Interviewer: A tryptophan sits in a loop of this target with a phenylalanine right beside it, and any binder landing here has to deal with that pair. Which protein is it, and what are we starting from? The sequences come first.
Target: MMTKLLVAYDGSDLSKKALEEAMHQHHDGDQMELHILKVVSPDGPYSNPGLYHSIENSLVEKAKEDLQLMKQELEEKYETITVNTEALTGDPGNVISEYAKAHDIEMIVIGSRGLGNIKGWFLGSVSHRVVQQADCQVMIVK
Starting binder: SEELDEKIEELERTLKEFMEAERKHGGPDVFTEEEREMVEQAADSVKALKKRKLVVLDESEEEFVEEFREVLEELMEKLRRASQ

Backbone model:
């Protein structure tokens, strides 16, 4: 049976650590289907919908290129993994949770973030939403 | 483990105490949006942990649970000071 993991990736140090930890779930002789998902959103408000969509499309295309390079590197390094990459737009927590459901993901691996105003908290808004909404296991990487 | 279950139950009790204190002493603008989100995270984390859905890397889940409990205690103290 193939293990299906999803890494939520935004390029941050924690998302890179999440990818590393997902790879640590791989054992020699086991097959793994790794999904790497980046949810892209333009910064700031735009009054022109055409400009917003043009920027959004450019960000998605750049993300797809970056993810394809990551896929190539990982598949060259690990013979027993299949890497699927996707760049999507939308609310990150919802997109991640729905992707996991649609692809029968067994575990979501996602970085946490520290709390700027209250000591001891490590969940950002995206990771909190994923814990709240996902039907599968969620591994928080700190 | 039995220790994790005990910690989750302690957090649940603390969360219930917090909710009662908020009902008694709450008011507009006592907590920031971030503080209100932390309460929500504690509640959602208890739910996820009881379902064995949540895993936390690089610290025991017991420590993660205790951190939530400590923060809730701090917020309850803030409520009490604000009501005096």
């Amino acid at each position: 049976m193939m293990t299906k993991l999803l890494v939520a990736y935004d390029g941050s140090d924690l998302s890179k650590k999440a990818l590393e930890e997902a790879m640590h779930q791989h054992h020699d002789g086991d097959q793994m289907e790794l999904h790497i998902l980046k949810v892209v959103s333009p910064d700031g408000p735009y009054s022109n919908p055409g400009l917003y969509h043009s920027i959004e499309n450019s960000l998605v295309e750049k993300a797809k290129e970056d993810l394809q390079l990551m896929k190539q590197e990982l598949e060259e390094k690990y013979e027993t993994i299949t890497v699927n990459t996707e760049a999507l737009t939308g609310d990150p927590g919802n997109v991640i949770s729905e992707y996991a459901k649609a692809h029968d993901i067994e575990m979501i691996v996602i970085g946490s973030r520290g709390l700027g105003n209250i000591k001891g908290w490590f969940l950002g808004s995206v990771s909190h939403r994923v814990v709240q909404q996902a039907d599968c296991q969620v591994m928080i990487v700190k | 483990s039995e220790e994790l279950d005990e910690k989750i139950e302690e957090l649940e009790r603390t969360l219930k105490e917090f909710m009662e204190a908020e009902r008694k002493h709450g008011g507009p603008d006592v907590f920031t949006e971030e503080e209100r989100e932390m309460v929500e995270q504690a509640a959602d984390s208890v739910k996820a942990l009881k379902k064995r859905k949540l895993v936390v890397l690089d610290e025991s889940e017991e420590e993660f649970v205790e951190e939530f409990r400590e923060v809730l205690e701090e917020l309850m103290e803030k409520l009490r000071r604000a009501s005096q």

Designer: The target is universal stress protein UspA from Pontibacillus, and the binder is an 84-residue minibinder. The structures are models, and every shift in binding is a prediction, not a measurement. The tryptophan is target Trp121, followed by Phe122 and Leu123. In the starting model, binder Met38 and Val71, on two different helices, pack on Trp121. Binder Gln41 and Asp44 reach toward target His128, while the binder loop from Lys53 to Leu57 pairs backbone to backbone with the target strand at Val138 and Ile140. Target Lys142 lies near binder Glu59 and Glu67.

Interviewer: The first round changes that starting design at four places: Lys53→Ser, Val55→Thr, Glu59→Arg and Phe68→Asp. What happens?

Designer: Together they are predicted to destabilize the complex strongly, so the starting design remains the current lead. Lys53 had used its side chain to hydrogen-bond the backbone of target Val131 and Ala134, and Glu59 had formed a salt bridge with target Lys142. The new model places none of the four replacements reliably. Arg59 probably hurts by setting a positive charge near Lys142, but the round can't separate the four.

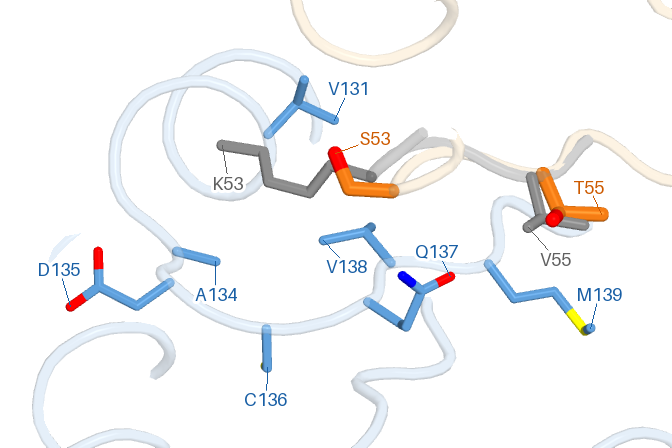
Close-up of Lys53→Ser and Val55→Thr near target Val131, Ala134 and Val138, with the old side chains gray, the new ones orange and the target blue. These views use one predicted model apiece and draw its polar contacts as dashes; the description keeps to bonds found in a majority of the models.

Interviewer: Next, again on the starting design: Met38→Leu, Glu40→Leu, Glu59→Trp and Glu67→Leu.

Designer: This set is expected to reduce affinity greatly, and the lead stays put. Met38 packed on Trp121, Glu40 had only a marginal contact with His128, and Glu59 and Glu67 both made salt bridges with Lys142. No replacement has a dependable position in the model. Removing both acids facing a lysine is a plausible cause, though it remains a guess with four changes at once.

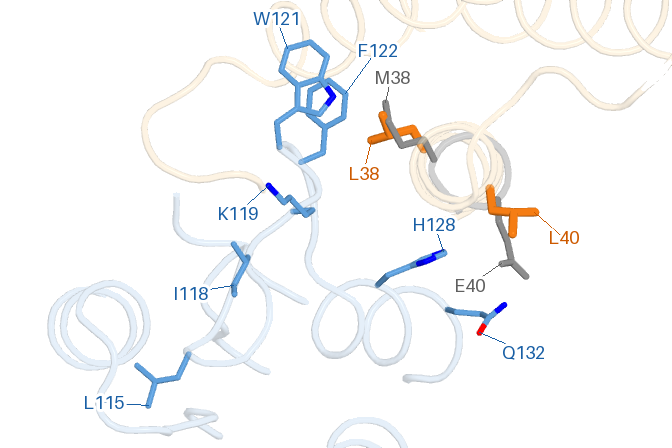
Close-up of Met38→Leu and Glu40→Leu near target Trp121, Phe122 and His128.

Interviewer: Gln41→Leu, Ala42→Phe, Val55→Asn and Leu57→Val, still on the starting design?

Designer: The complex is predicted to be destabilized, plainly but less drastically, and nothing carries forward. Gln41's side chain had hydrogen-bonded the backbone of target Leu123, and Leu57 had packed on target Glu21 and Val141. The new contacts can't be read with confidence. Leucine at 41 cannot make that hydrogen bond, which may be part of the cost.

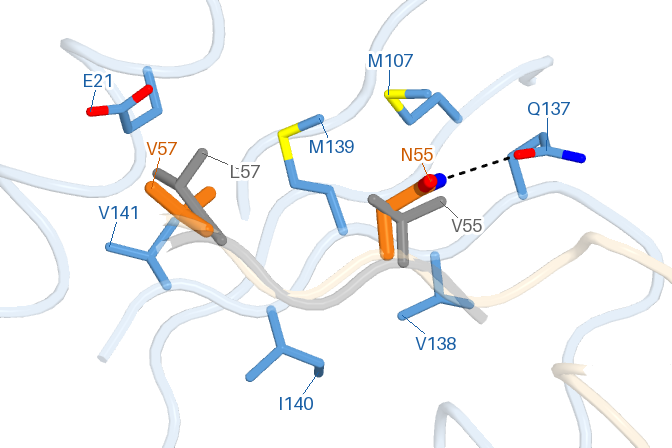
Close-up of Leu57→Val and Val55→Asn beside target Glu21, Val138, Met139, Ile140 and Val141.

Interviewer: Now a single change to the starting design, Ser60→Gln, on the third helix.

Designer: It is predicted to stabilize the complex, and it becomes the current lead. The contacts don't explain why: neither Ser60 nor Gln60 steadily touches the target. Elsewhere, binder Phe64 now packs on target Leu123, while the salt bridge from binder Asp58 to target Lys17 disappears.

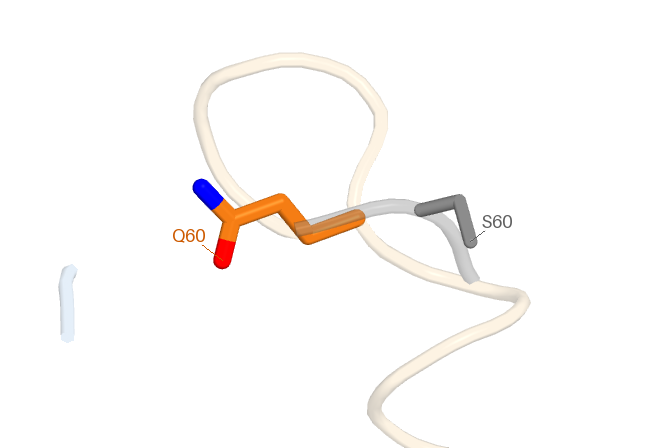
Close-up of Ser60→Gln, with no target residue close enough to be drawn.

Interviewer: With Gln60 in place, what does Ala42→Leu do on the second helix?

Designer: Predicted stability is about unchanged, so the lead keeps Ala42. The alanine had no steady contact, whereas Leu42 packs on target Phe122. Against that, Asp44 loses its packing on His128 and Gln132, and Glu37 its hydrogen bond to His128. Perhaps the greasy contact gained is offset by these losses.

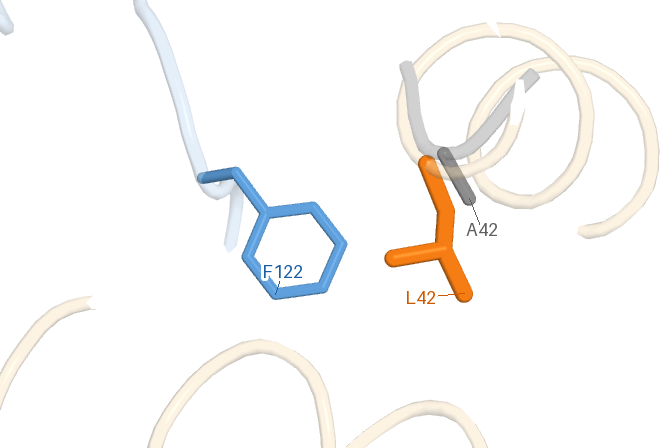
Close-up of Ala42→Leu beside target Phe122.

Interviewer: Four changes to that same lead: Glu9→Ala, Glu37→Asp, Val55→Ile and Leu57→Pro.

Designer: No real change in affinity is expected, and the lead stands. Residue 9 has no steady contact either way. Asp37 still packs on Trp121 but loses the hydrogen bond to His128. Ile55 keeps the backbone pairing and adds packing on target Gln137. Pro57 gives up its backbone bond to Ile140, as proline has no backbone N–H to offer, yet still packs on Glu21 and now on Met139. Any opposing effects are hidden in the total.

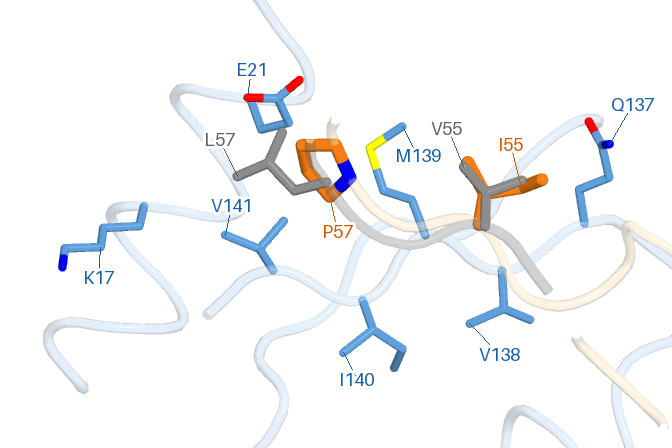
Close-up of Val55→Ile and Leu57→Pro beside target Glu21, Gln137, Met139 and Ile140.

Interviewer: Phe64→Gln, alone, on the third helix of the lead?

Designer: A large loss: the change is predicted to destabilize the complex severely, and it is dropped. Phe64 had packed on target Leu123. Gln64 finds Phe122 and a hydrogen bond to Lys142, but binder Glu67 loses both its packing on Phe122 and its salt bridge with Lys142. A polar side chain is likely a poor stand-in for a hydrophobic ring here.

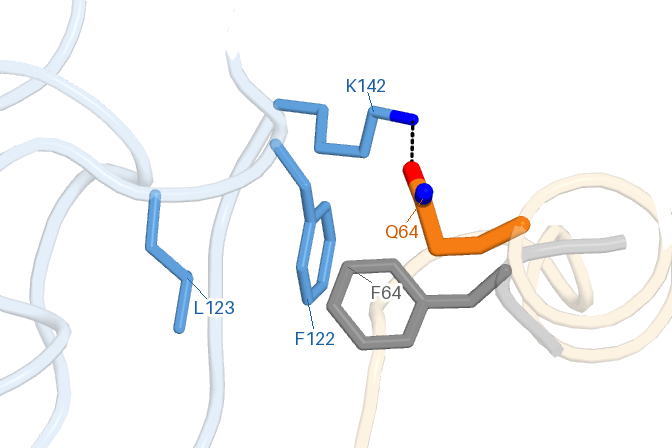
Close-up of Phe64→Gln near target Phe122, Leu123 and Lys142.

Interviewer: Val55→Ile came up earlier in company. What about by itself, on the same lead?

Designer: By itself it is expected to leave affinity about where it was, so Val55 stays. Both side chains pack on target Met139, and the backbone pairing with Val138 and Ile140 persists. The two are similar in size and greasiness, which probably explains the tie.

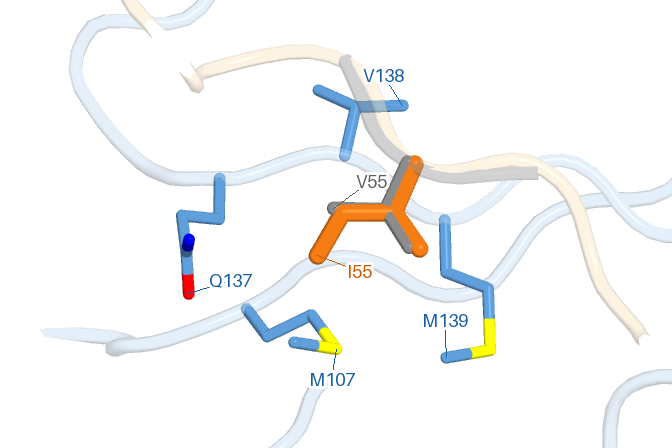
Close-up of Val55→Ile beside target Val138 and Met139.

Interviewer: Gln41→Asn, then, on the unchanged lead.

Designer: This one is expected to reduce affinity, and Gln41 is retained. Asn41 keeps the side-chain hydrogen bond to the backbone of Leu123 but no longer packs on Leu123 or His128. Asparagine is shorter by one carbon, so lost reach is a reasonable explanation.

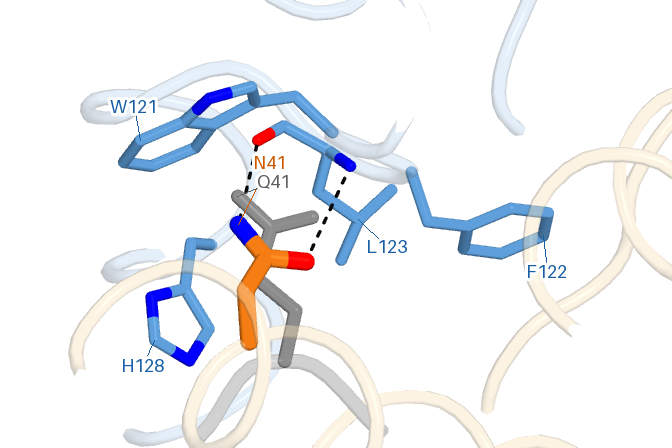
Close-up of Gln41→Asn near target Trp121, Phe122, Leu123 and His128.

Interviewer: Another set on that lead: Leu11→Met, Ala42→Leu, Leu54→Val and Leu57→Pro.

Designer: Together they are predicted to stabilize the complex, and all four join the current lead. Residue 11 touches nothing on the target. Leu42 packs on Phe122, Val54 moves from Ile140 to Val131, and Pro57 packs on Glu21 and Met139 without the old backbone bond to Ile140. Gln60 now hydrogen-bonds the backbone of Lys142 through its side chain. Extra greasy cover over Phe122 may help, but Ala42→Leu was neutral alone, so the credit can't be assigned.

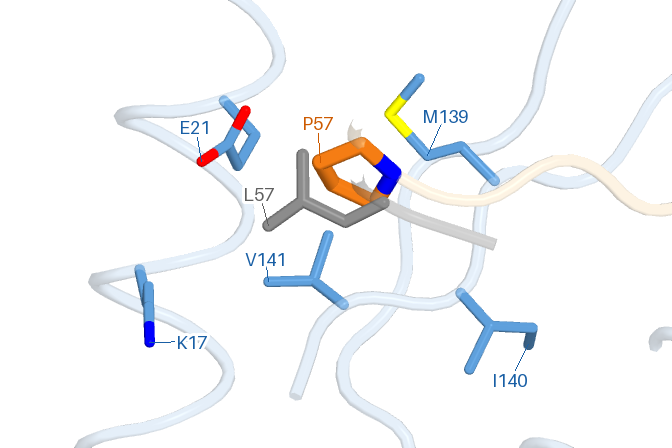
Close-up of Leu57→Pro near target Glu21, Met139 and Ile140.

Interviewer: On this new lead: Glu37→Tyr, Glu59→Val, Glu67→Lys and Phe68→Leu.

Designer: The complex is predicted to be destabilized, and the lead holds. Tyr37 trades Trp121 for His128. Val59 escapes the like charge of target Glu21 but gains no steady contact. Glu67 had bridged target Arg113 and Lys142; Lys67 touches nothing steadily. Leu68 still packs on Phe122. Reversing the charge at 67, opposite two basic residues, is the likeliest culprit, though not an isolated one.

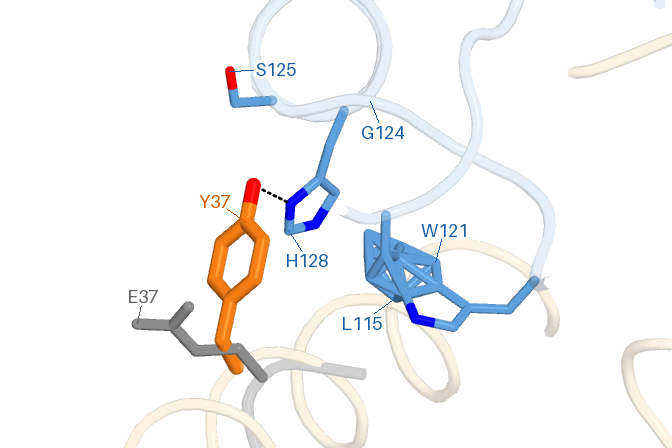
Close-up of Glu37→Tyr near target Trp121 and His128.

Interviewer: Does Val55→Ile behave differently on this lead?

Designer: It doesn't: predicted stability is again about the same, and Val55 remains. Ile55 adds packing on target Met107 while keeping Met139 and the backbone pairing, but Glu67 loses its bridge to Arg113. Those shifts may simply cancel.

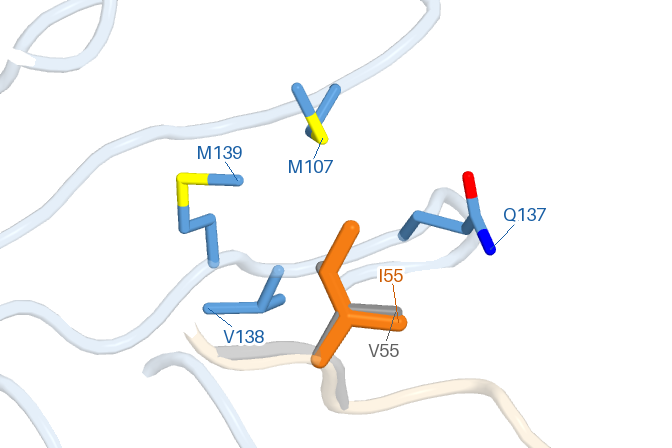
Close-up of Val55→Ile near target Met107, Val138 and Met139.

Interviewer: And Met38→Leu, alone, against Trp121?

Designer: Affinity is expected to hold steady, with no reason to replace the lead. Leu38 packs on Trp121 just as Met38 does, presumably because both are greasy and similar in size.

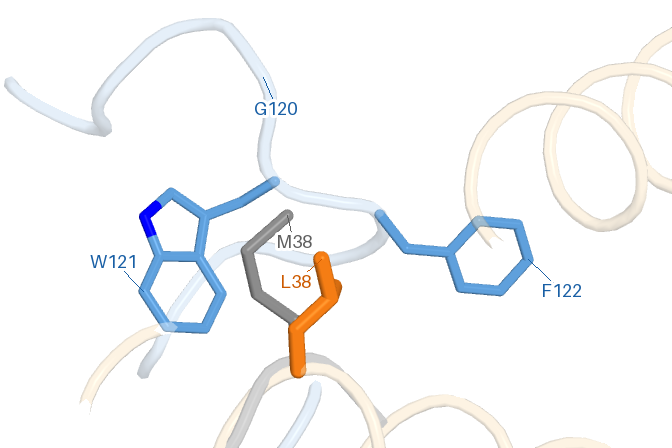
Close-up of Met38→Leu beside target Trp121.

Interviewer: Asp29→Lys, in a binder loop?

Designer: That swap is predicted to make little difference, and Asp29 stays. Neither side chain has a steady target contact, so even a full charge reversal has little nearby to act on.

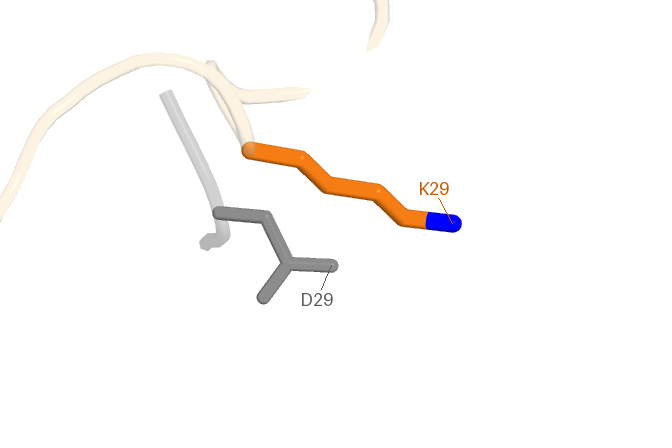
Close-up of Asp29→Lys, with no target residue close enough to be drawn.

Interviewer: Glu37→Asp, now by itself on the lead?

Designer: Predicted stability barely moves, so Glu37 is kept. Both acids pack on Trp121, and the shorter one seems to be enough.

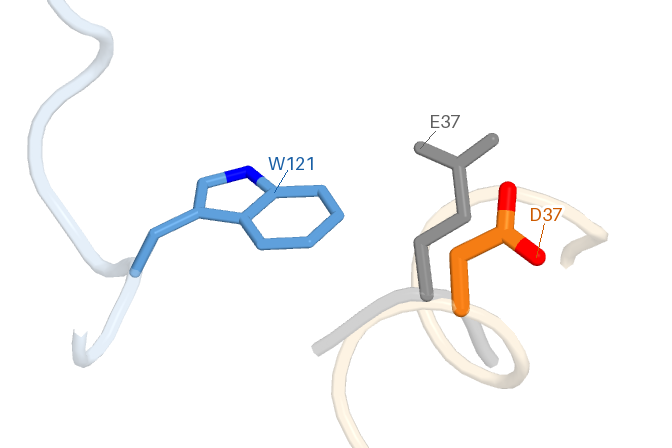
Close-up of Glu37→Asp beside target Trp121.

Interviewer: Four changes to the lead: Asp44→Glu, Lys53→Arg, Pro57→Ala and Phe68→Arg.

Designer: They are expected to reduce affinity greatly, and none is kept. Oddly, most contacts survive. Glu44 still hydrogen-bonds His128 and Gln132, Arg53 still holds the backbone of Val131 and Ala134, and Ala57 regains the backbone bond to Ile140. Arg68 packs on Phe122 and hydrogen-bonds the backbone of Trp121. Gln60 does lose its bond to Lys142, and Phe64 its packing on Ile140, but the contacts don't account for so large a drop.

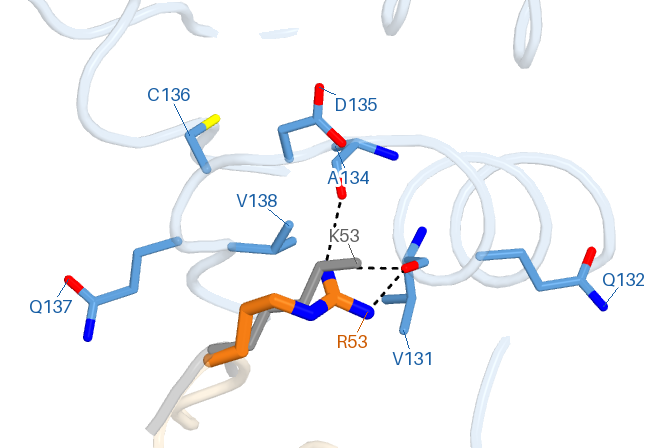
Close-up of Lys53→Arg near target Val131, Ala134 and Val138.

Interviewer: Leu42→Met, Val56→Glu, Phe64→Tyr and Glu67→Leu, on the same lead?

Designer: This set is predicted to destabilize the complex severely, leaving the lead as it was. Phe64 had packed on Phe122, Ile140 and Lys142, and Glu67 had bridged Arg113 and Lys142. Leu42 had packed on Phe122, while Val56 had only a faint contact. None of the new side chains is placed reliably. Losing the acid at 67 may well matter, but the four can't be told apart.

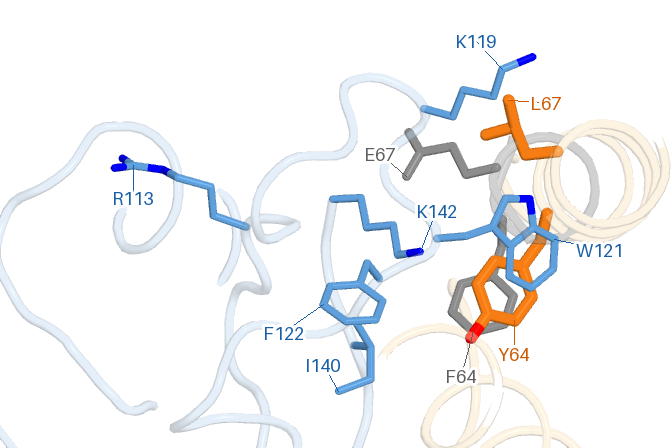
Close-up of Glu67→Leu and Phe64→Tyr near target Arg113, Phe122, Ile140 and Lys142.

Interviewer: Glu61→Gln, on the third helix?

Designer: Little change in affinity is expected, and Glu61 stays. Neither version steadily touches the target, which fits the flat result.

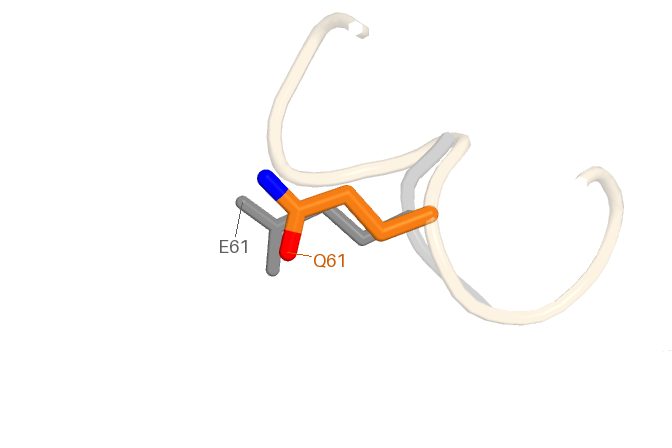
Close-up of Glu61→Gln, with no target residue close enough to be drawn.

Interviewer: So which design is the overall best?

Designer: The one carrying Ser60→Gln plus Leu11→Met, Ala42→Leu, Leu54→Val and Leu57→Pro. It is predicted to be far more stable in complex than the starting design.
Final binder: SEELDEKIEEMERTLKEFMEAERKHGGPDVFTEEEREMVEQLADSVKALKKRKVVVPDEQEEEFVEEFREVLEELMEKLRRASQ

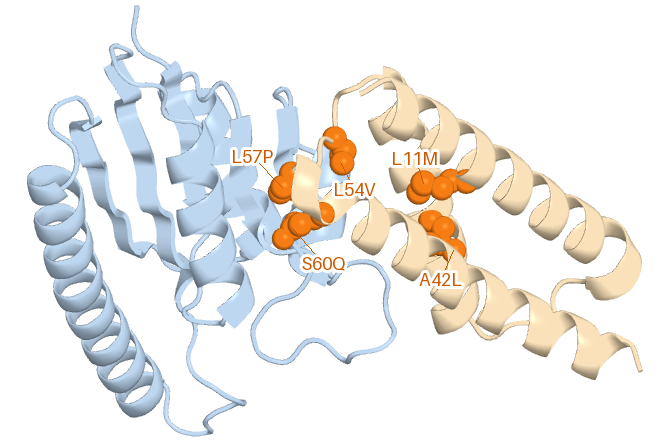
The whole final complex, target pale blue and binder pale orange, with the side chains that differ from the start as orange spheres.

Interviewer: What does this target want from a binder, then?

Designer: The predictions favor a greasy surface over Trp121 and Phe122. Phe64 is the clearest anchor: glutamine alone costs a great deal there, and tyrosine appears only in a set that fails. Position 38 accepts methionine or leucine, and Leu42 covers Phe122, though its own benefit is unproven. Phe68 also packs there, and its replacements appear only in losing sets.

Position 41 favors glutamine, which both hydrogen-bonds the loop backbone and packs; asparagine alone is worse. Beside the strand, Val55 or Ile55 serves equally well, while polar choices appear only in failing sets. Proline at 57 is compatible with the best design. Lys53 is worth keeping for its bonds to the loop backbone, though its replacements were never tested alone.

Near Arg113 and Lys142, the predictions favor an acid at 67 and advise against leucine or lysine, with the caution that those came in groups. Gln60 helps for reasons its first model doesn't show. Above all, avoid trading Phe64 for something polar.